# Mutations at the interface between a minibinder and a cyanobacterial heavy metal transport protein

The binder covers a surface of loops and adjoining helical turns on its target, a heavy metal transport detoxification protein from Cyanobacteriota. This surface includes a valine and a pair of cysteines, bordered by polar and charged side chains.

Target sequence: MAIQLKVPSIVCDGCADTITKAITELDSGAKVKVNVETKEVSTETSASESAVREAITAKGHTVE

Starting binder, 91 residues: SWRRMSEEEFRRIIEDRIRDFVDEHGLDHISERDIRMFGRHFRELAVREAGRLSERRFRQLLFVPARDLFGGASEDDIERFVDEIVRRMFR

The predicted pose of the binder on its target:
Amino acid sequence: MAIQLKVPSIVCDGCADTITKAITELDSGAKVKVNVETKEVSTETSASESAVREAITAKGHTVE
Amino acid sequence: SWRRMSEEEFRRIIEDRIRDFVDEHGLDHISERDIRMFGRHFRELAVREAGRLSERRFRQLLFVPARDLFGGASEDDIERFVDEIVRRMFR
């Protein structure tokens, strides 16, 4: 299932790495793309959108 | 004090403190690209908020991306980094 989220708290590649790890900890089979310029996260995952949002916010990032 | 400086001065303060932190802690993996992305983000924040950002809110907005940028540094060192920037922005 494809999920797209806007994460305005993303600043640099370090943030992208943190978010990617949060999602792969949730679902080890997830495919994750992060665009640092646009602050957009897309993922193909079996996890629900609410679970993905929680994984990101648990790292201190905000999701629109 | 925040409202007394230009957006470009704000960006330079942040980028310079990152460079100092990198030197002080030997964080060789942090690229100039990441430093510029960090500075640009907070310059844009300064424009958007137009001086309405509280010290507490600014600390919240700075801490998480600083922690991400400085992977491997202790939280105490990251808090000190944040404190130093806050002192320059709000004094």

All structures and binding effects described here are computed rather than measured.

The binder's second helix lies against target residues Val11 to Asp13 and reaches Val36, Glu37 and Lys39. Its third helix meets the target between Val11 and Thr18, and again from Lys59 to His61. Each step mutates the template, meaning the best binder so far, and is judged against it.

## Step 1: Asp68→Asn

Asp68, in the binder's third helix, rests against target Gly14, Cys15 and Thr18 and hydrogen-bonds to Thr18 and His61. If it becomes asparagine, predicted binding goes down sharply. The variant cannot be placed reliably on the target, so its contacts are unknown. Asparagine is similar in size but neutral, which suggests that the carboxylate matters.

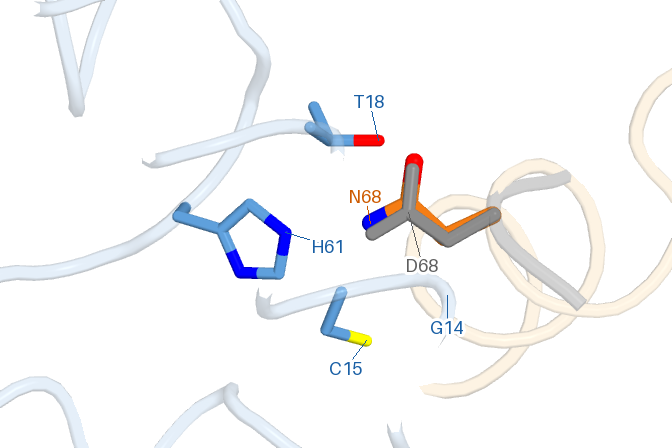
Asp68→Asn laid onto the template's pose, with the old side chain in gray, the new one in orange, and target Gly14, Cys15, Thr18 and His61 in blue. Each close-up shows one of several predicted models, with close polar atoms joined by dashes; the text follows the consensus of the predictions, so the two can differ.

## Step 2: His41→Asn

His41, in the second helix, touches target Val11 and hydrogen-bonds to Lys39. In this model, His41→Asn appears to leave the binder better at binding the target, and it is carried forward. Asn41 stays against Val11 and trades the Lys39 bond for one to the Val11 backbone, which a short amide may be well placed to reach. Binder Phe38, Leu45 and Arg48 gain contacts with target Cys12, Ser9 and Glu64, respectively, while binder Arg33 and Asp34 lose contacts around target Asp13.

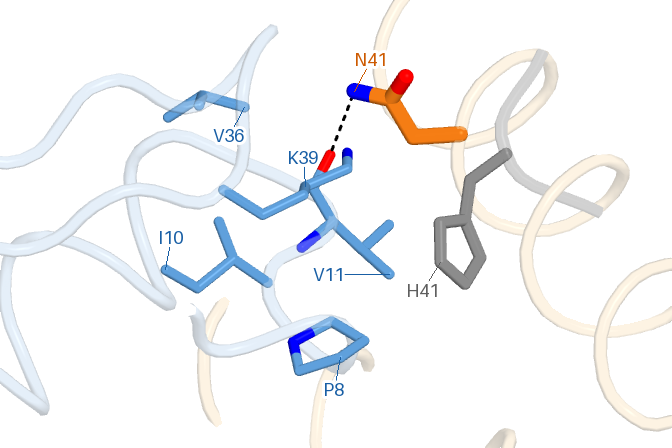
His41→Asn among target Pro8, Ile10, Val11, Val36 and Lys39.

## Step 3: Arg40→Leu and Asp68→Glu

Arg40, in the second helix, forms a salt bridge with target Glu37, and Asp68 bonds to target Thr18 and His61. Judged against the template, leucine and glutamate at these positions confer greatly diminished predicted binding. Leu40 has no lasting contact. Glu68 keeps the hydrogen bonds, but neighboring Leu69 leaves target Cys12. The lost salt bridge, the longer acidic side chain or both could be responsible.

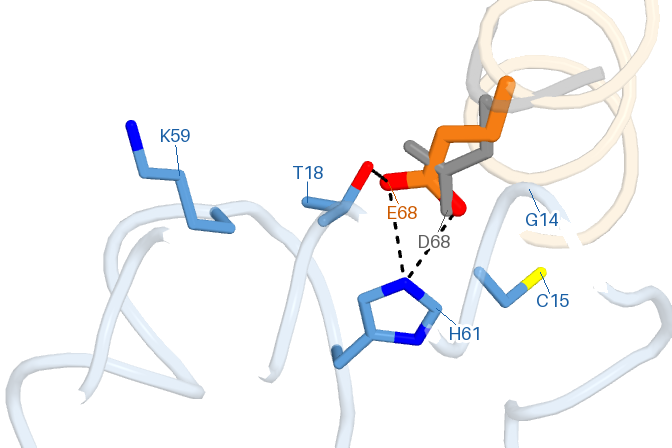
Asp68→Glu with target Gly14, Cys15, Thr18, Lys59 and His61.

## Step 4: Met37→Gln and Ser74→Ala

Met37, in the second helix, only grazes target Val11, Cys12, Asp13 and Val36, while Ser74 lies in a binder loop without a regular target partner. With Met37→Gln and Ser74→Ala in place, the binder is predicted to outbind the template, and both are kept. Gln37 hydrogen-bonds to the backbone and side chain of target Asp13, and binder Asn41 gains a bond to target Glu37. Ala74 remains disengaged, making glutamine the likelier contributor, although neither mutation is tested alone.

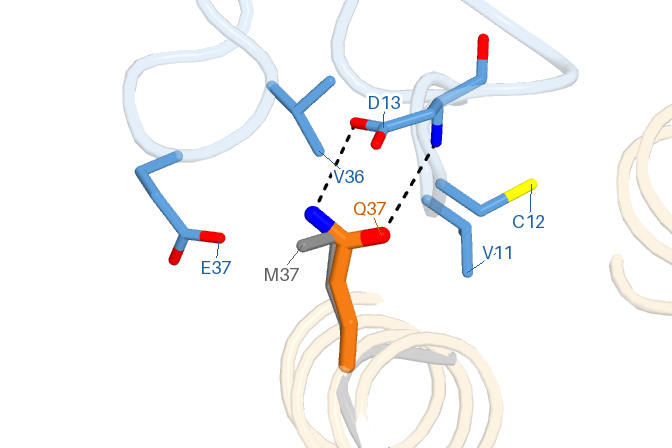
Met37→Gln beside target Val11, Cys12, Asp13, Val36 and Glu37.

## Step 5: Phe42→Val

Phe42, in the second helix, lies against target Val11. Owing to Phe42→Val, the modelled complex weakens greatly. Val42 still touches Val11, but binder Asn41 loses its bond to target Glu37. A small, branched side chain probably fills less of the space than the ring does, and valine is also less suited to a helix.

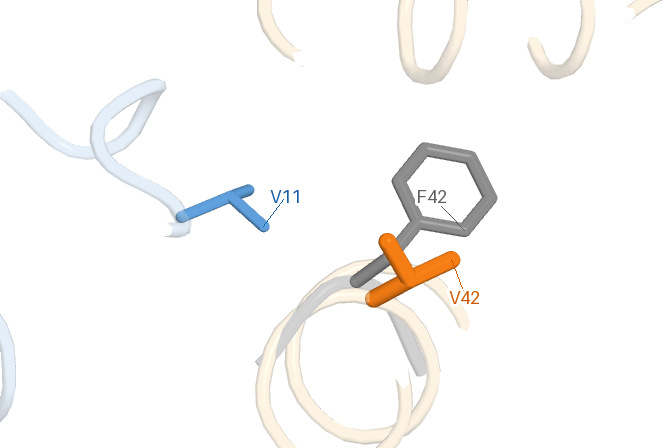
Phe42→Val next to target Val11.

## Step 6: Asn41→Tyr

Binder Asn41 touches target Val11 and hydrogen-bonds to its backbone and to Glu37. If tyrosine takes its place, predicted binding falls steeply. Tyr41 retains the packing without the hydrogen bonds. Binder Gln37 loses its bonds to target Asp13, and binder Asp34 replaces Phe38 against target Cys12. Like the original histidine, tyrosine may be too bulky to bond to the backbone here.

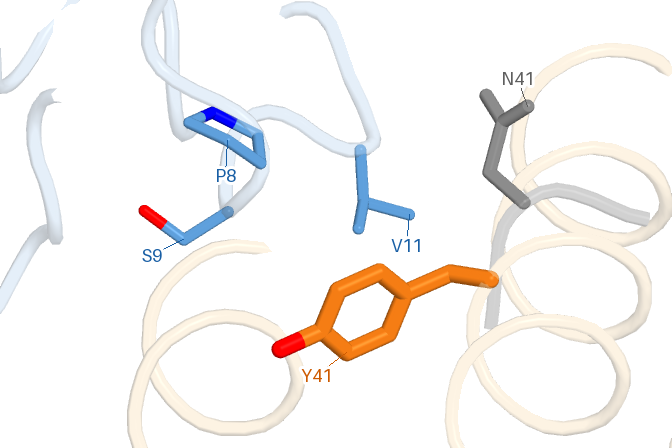
Asn41→Tyr near target Pro8, Ser9 and Val11, with the old binder laid onto the new pose.

## Step 7: Asn41→Asp and Leu45→Gln

Asn41 bonds to target Val11 and Glu37, while Leu45, a turn further along the helix, brushes target Pro8, Ser9 and Val11. In this model, Asn41→Asp with Leu45→Gln appears to leave the binder much worse at binding. Asp41 gains a salt bridge with target Lys39 but loses the earlier hydrogen bonds, and Gln45 remains in light contact. Binder Gln37 and Phe38 lose their interactions with target Asp13 and Cys12. Aspartate's inability to donate a side-chain hydrogen bond is a plausible cause, though Gln45 may contribute.

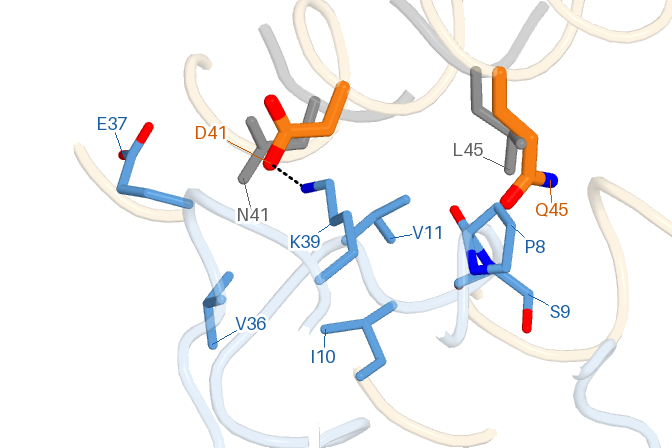
Asn41→Asp and Leu45→Gln with target Pro8 to Val11, Val36, Glu37 and Lys39.

## Step 8: Asn41→Pro and Asp68→Ser

Asn41 links the second helix to target Val11 and Glu37, and Asp68 links the third to target Thr18 and His61. Relative to the template, proline and serine here confer far weaker predicted binding. No dependable arrangement of the complex emerges. Proline may distort the helix, and serine lacks aspartate's charge and reach, but their effects cannot be separated.

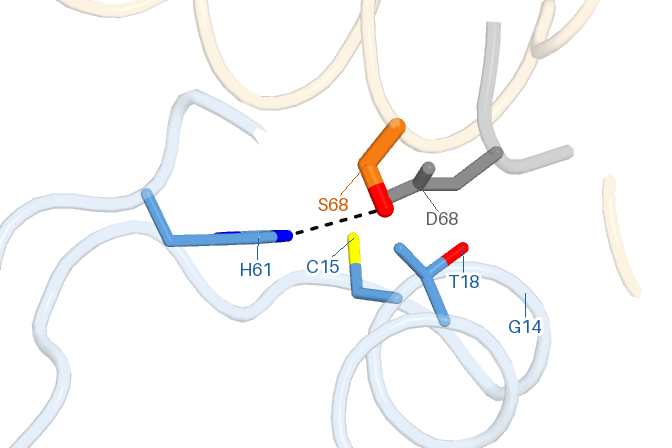
Asp68→Ser with target Gly14, Cys15, Thr18 and His61.

## Step 9: Leu45→Lys

Binder Leu45 makes only glancing contact with target Pro8, Ser9 and Val11. With lysine in its place, the binder is predicted to underperform the template by a wide margin. Lys45 settles against Ser9, and the contacts do not explain the loss. One possibility is that this largely nonpolar loop disfavors a polar neighbor, which would also fit the variant containing Gln45.

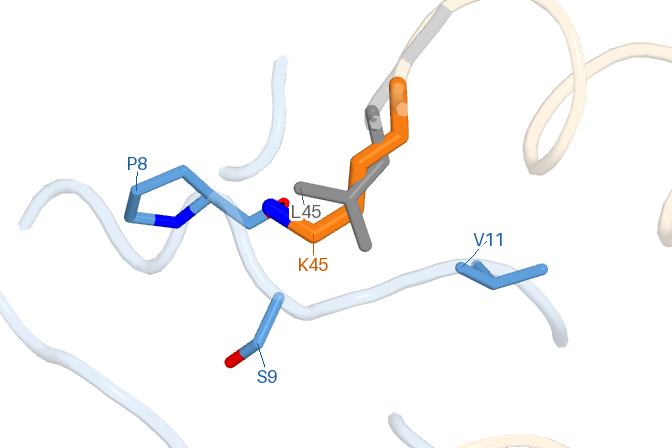
Leu45→Lys beside target Pro8, Ser9 and Val11.

## Step 10: Arg48→Leu and Pro65→Gly

Arg48, in the second helix, forms a salt bridge with target Glu64, and Pro65, in the third, rests on target Val11. Owing to Arg48→Leu and Pro65→Gly together, the modelled complex strengthens, and both enter the template. Leu48 just reaches target Pro8, while Gly65 skims target Val11, Cys12 and Cys15. Binder Leu45 now sits against Pro8, binder Arg57 bonds to target Thr62, and binder Asn41 switches from target Glu37 to Lys39. Since the new residues touch so little, the benefit may come from a resettling of the helices, with neither mutation's share established.

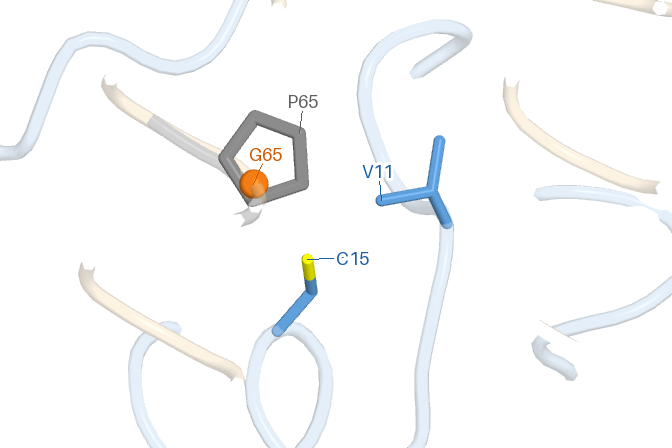
Pro65→Gly near target Val11 and Cys15.

## Step 11: Gln37→Met and Asp68→His

Binder Gln37 hydrogen-bonds to target Asp13, and Asp68 to target Thr18 and His61. If they become methionine and histidine, computed binding goes down markedly. Met37 exchanges its hydrogen bonds for contact with target Cys12 and Val36, and His68 keeps only the bond to His61. Binder Val64 and Arg67 also part from target His61 and Lys59, suggesting that the ring displaces its neighbors, although either mutation could be costly.

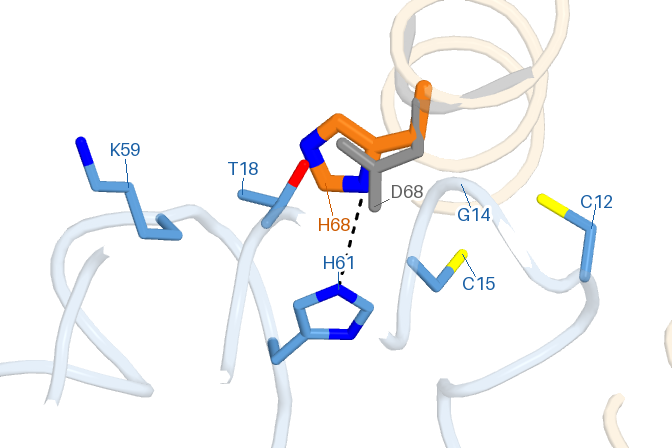
Asp68→His among target Cys12, Gly14, Cys15, Thr18, Lys59 and His61.

## Step 12: Gln37→Arg and Phe38→Tyr

Gln37 bonds to target Asp13, and its neighbor Phe38 covers target Val11 and Cys12. In this model, Gln37→Arg with Phe38→Tyr appears to leave the binder worse at binding. Arg37 forms salt bridges with target Asp13 and Glu37 and touches Val36, while Tyr38 preserves the ring's contacts. The salt bridges may not repay the lost bond to the Asp13 backbone, or the added hydroxyl may be awkward to bury.

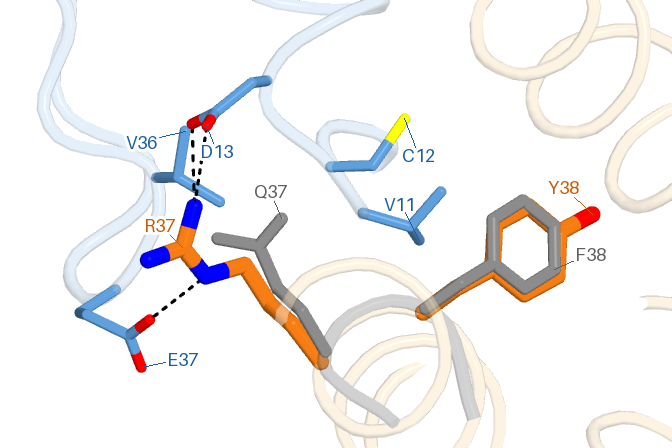
Gln37→Arg and Phe38→Tyr with target Val11, Cys12, Asp13, Val36 and Glu37.

## Step 13: Val64→Ala and Arg67→Phe

In the binder's third helix, Val64 lies against target Gly60 and His61, and Arg67 bonds to the backbone of target Lys59. Judged against the template, Val64→Ala and Arg67→Phe confer diminished predicted binding. Ala64 reaches only Gly60, and Phe67 finds no consistent partner. Reduced packing and the missing hydrogen bond are both plausible causes.

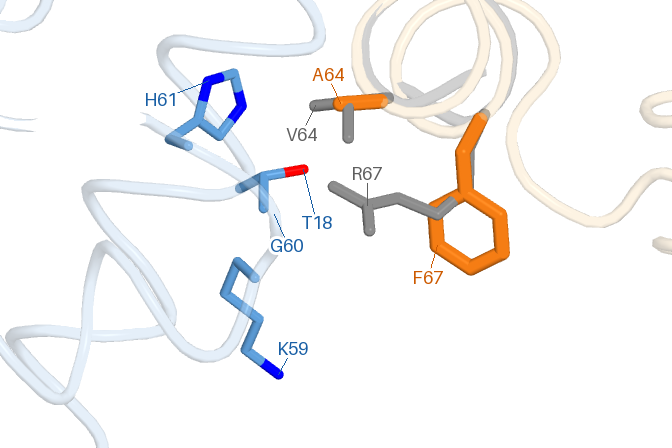
Val64→Ala and Arg67→Phe beside target Thr18, Lys59, Gly60 and His61.

## Step 14: Leu69→Phe

Leu69, in the third helix, touches target Cys12. With phenylalanine in its place, the binder is predicted to roughly match the template, which is retained. Phe69 keeps the contact, suggesting room for a larger nonpolar group. Binder Gln37 loses its bonds to target Asp13 without an evident penalty, so those bonds may be dispensable in some settings.

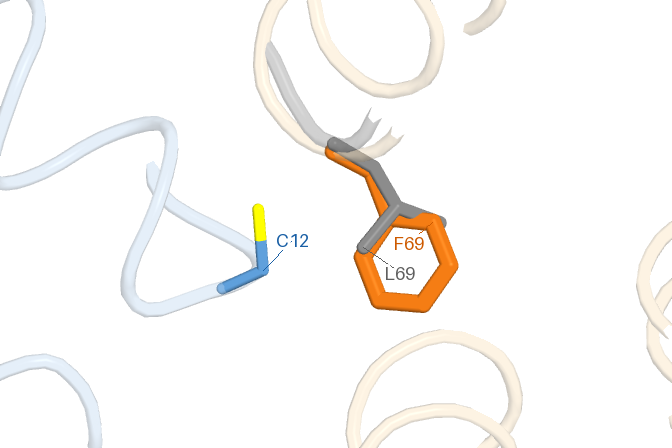
Leu69→Phe next to target Cys12.

## Step 15: Arg67→Gly and Leu69→Lys

Binder Arg67 and Leu69 engage the target's Lys59 backbone and Cys12, respectively. Owing to Arg67→Gly and Leu69→Lys, the modelled complex weakens substantially. Gly67 loses the backbone bond, Lys69 still touches Cys12, and binder Gln37 no longer bonds to target Asp13. Glycine may also loosen the helix, while lysine brings a charge to a nonpolar contact, and either could account for the decline.

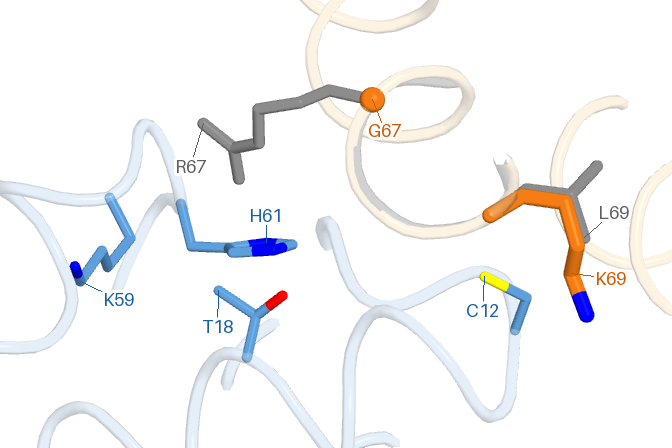
Arg67→Gly and Leu69→Lys with target Cys12, Thr18, Lys59 and His61.

## Step 16: Leu69→Met

The template's Leu69 rests on target Cys12. If it becomes methionine, predicted binding stays about the same, and leucine is kept. Met69 makes only faint contact with Cys12. Together with the phenylalanine result, this suggests that the position accepts several nonpolar shapes.

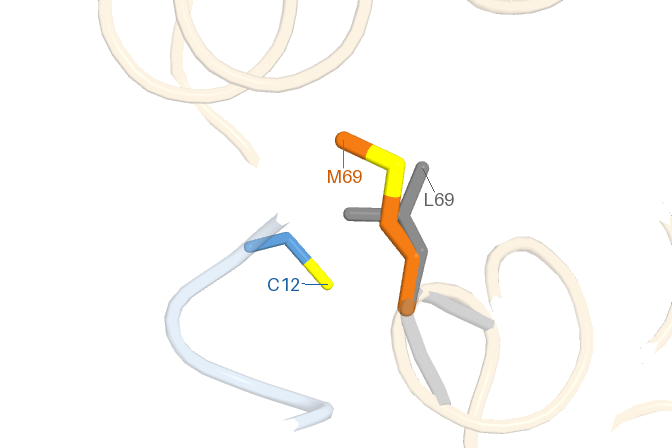
Leu69→Met beside target Cys12.

## Step 17: Arg33→Glu and Asp68→Gln

Arg33, in the second helix, has no persistent target contact in the template, whereas Asp68 bonds to target Thr18 and His61. In this model, Arg33→Glu with Asp68→Gln appears to leave the binder far worse at binding. Glu33 is likewise unengaged. Gln68 bonds to target His61 and the Lys59 backbone but no longer to Thr18, and binder Val64 and Arg67 lose their contacts with His61 and Lys59. The resemblance to the histidine variant suggests that a larger residue disturbs this site, though Glu33 may also play a part.

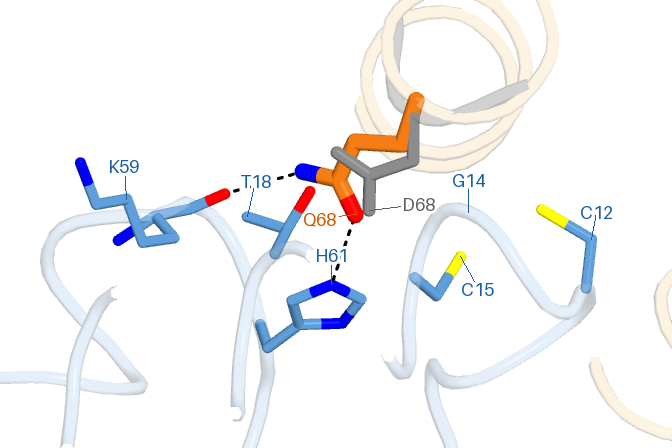
Asp68→Gln among target Cys12, Gly14, Cys15, Thr18, Lys59 and His61.

## The resulting design and the target's preferences

The best design combines His41→Asn, Met37→Gln, Ser74→Ala, Arg48→Leu and Pro65→Gly, and is predicted to bind far better than the starting binder, with a confidently modelled interface.

Final sequence: SWRRMSEEEFRRIIEDRIRDFVDEHGLDHISERDIRQFGRNFRELAVLEAGRLSERRFRQLLFVGARDLFGGAAEDDIERFVDEIVRRMFR

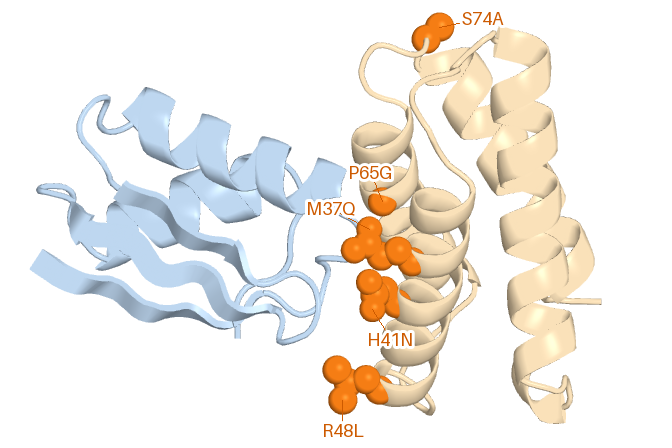
The whole final complex, with the target in pale blue, the binder in pale orange and the side chains that differ from the start as orange spheres.

The predictions favor short polar side chains at two binder positions: Asp68, facing target Thr18 and His61, and Asn41, bonding to the backbone of target Val11. Every variant replacing either fares far worse, although only Asp68→Asn and Asn41→Tyr show this in isolation.

Along the target loop from Pro8 to Cys12, they favor nonpolar cover from binder Phe38, Phe42, Leu45 and Leu69, the last of which can also be phenylalanine or methionine. Around this patch, the preferred design pairs binder Gln37 with target Asp13, Arg40 with target Glu37, Val64 with target Gly60 and His61, and Arg67 with the backbone of target Lys59. Support for these surrounding positions, as for Phe38, Leu48 and Gly65, comes only from paired mutations.

The predictions argue against neutralizing or lengthening Asp68, placing a ring or an acid at position 41, shrinking Phe42 to valine, or putting lysine at position 45. They also caution against giving up a hydrogen bond to the target's backbone for a salt bridge, since the variants making that trade at positions 37 and 41 are both expected to bind less well.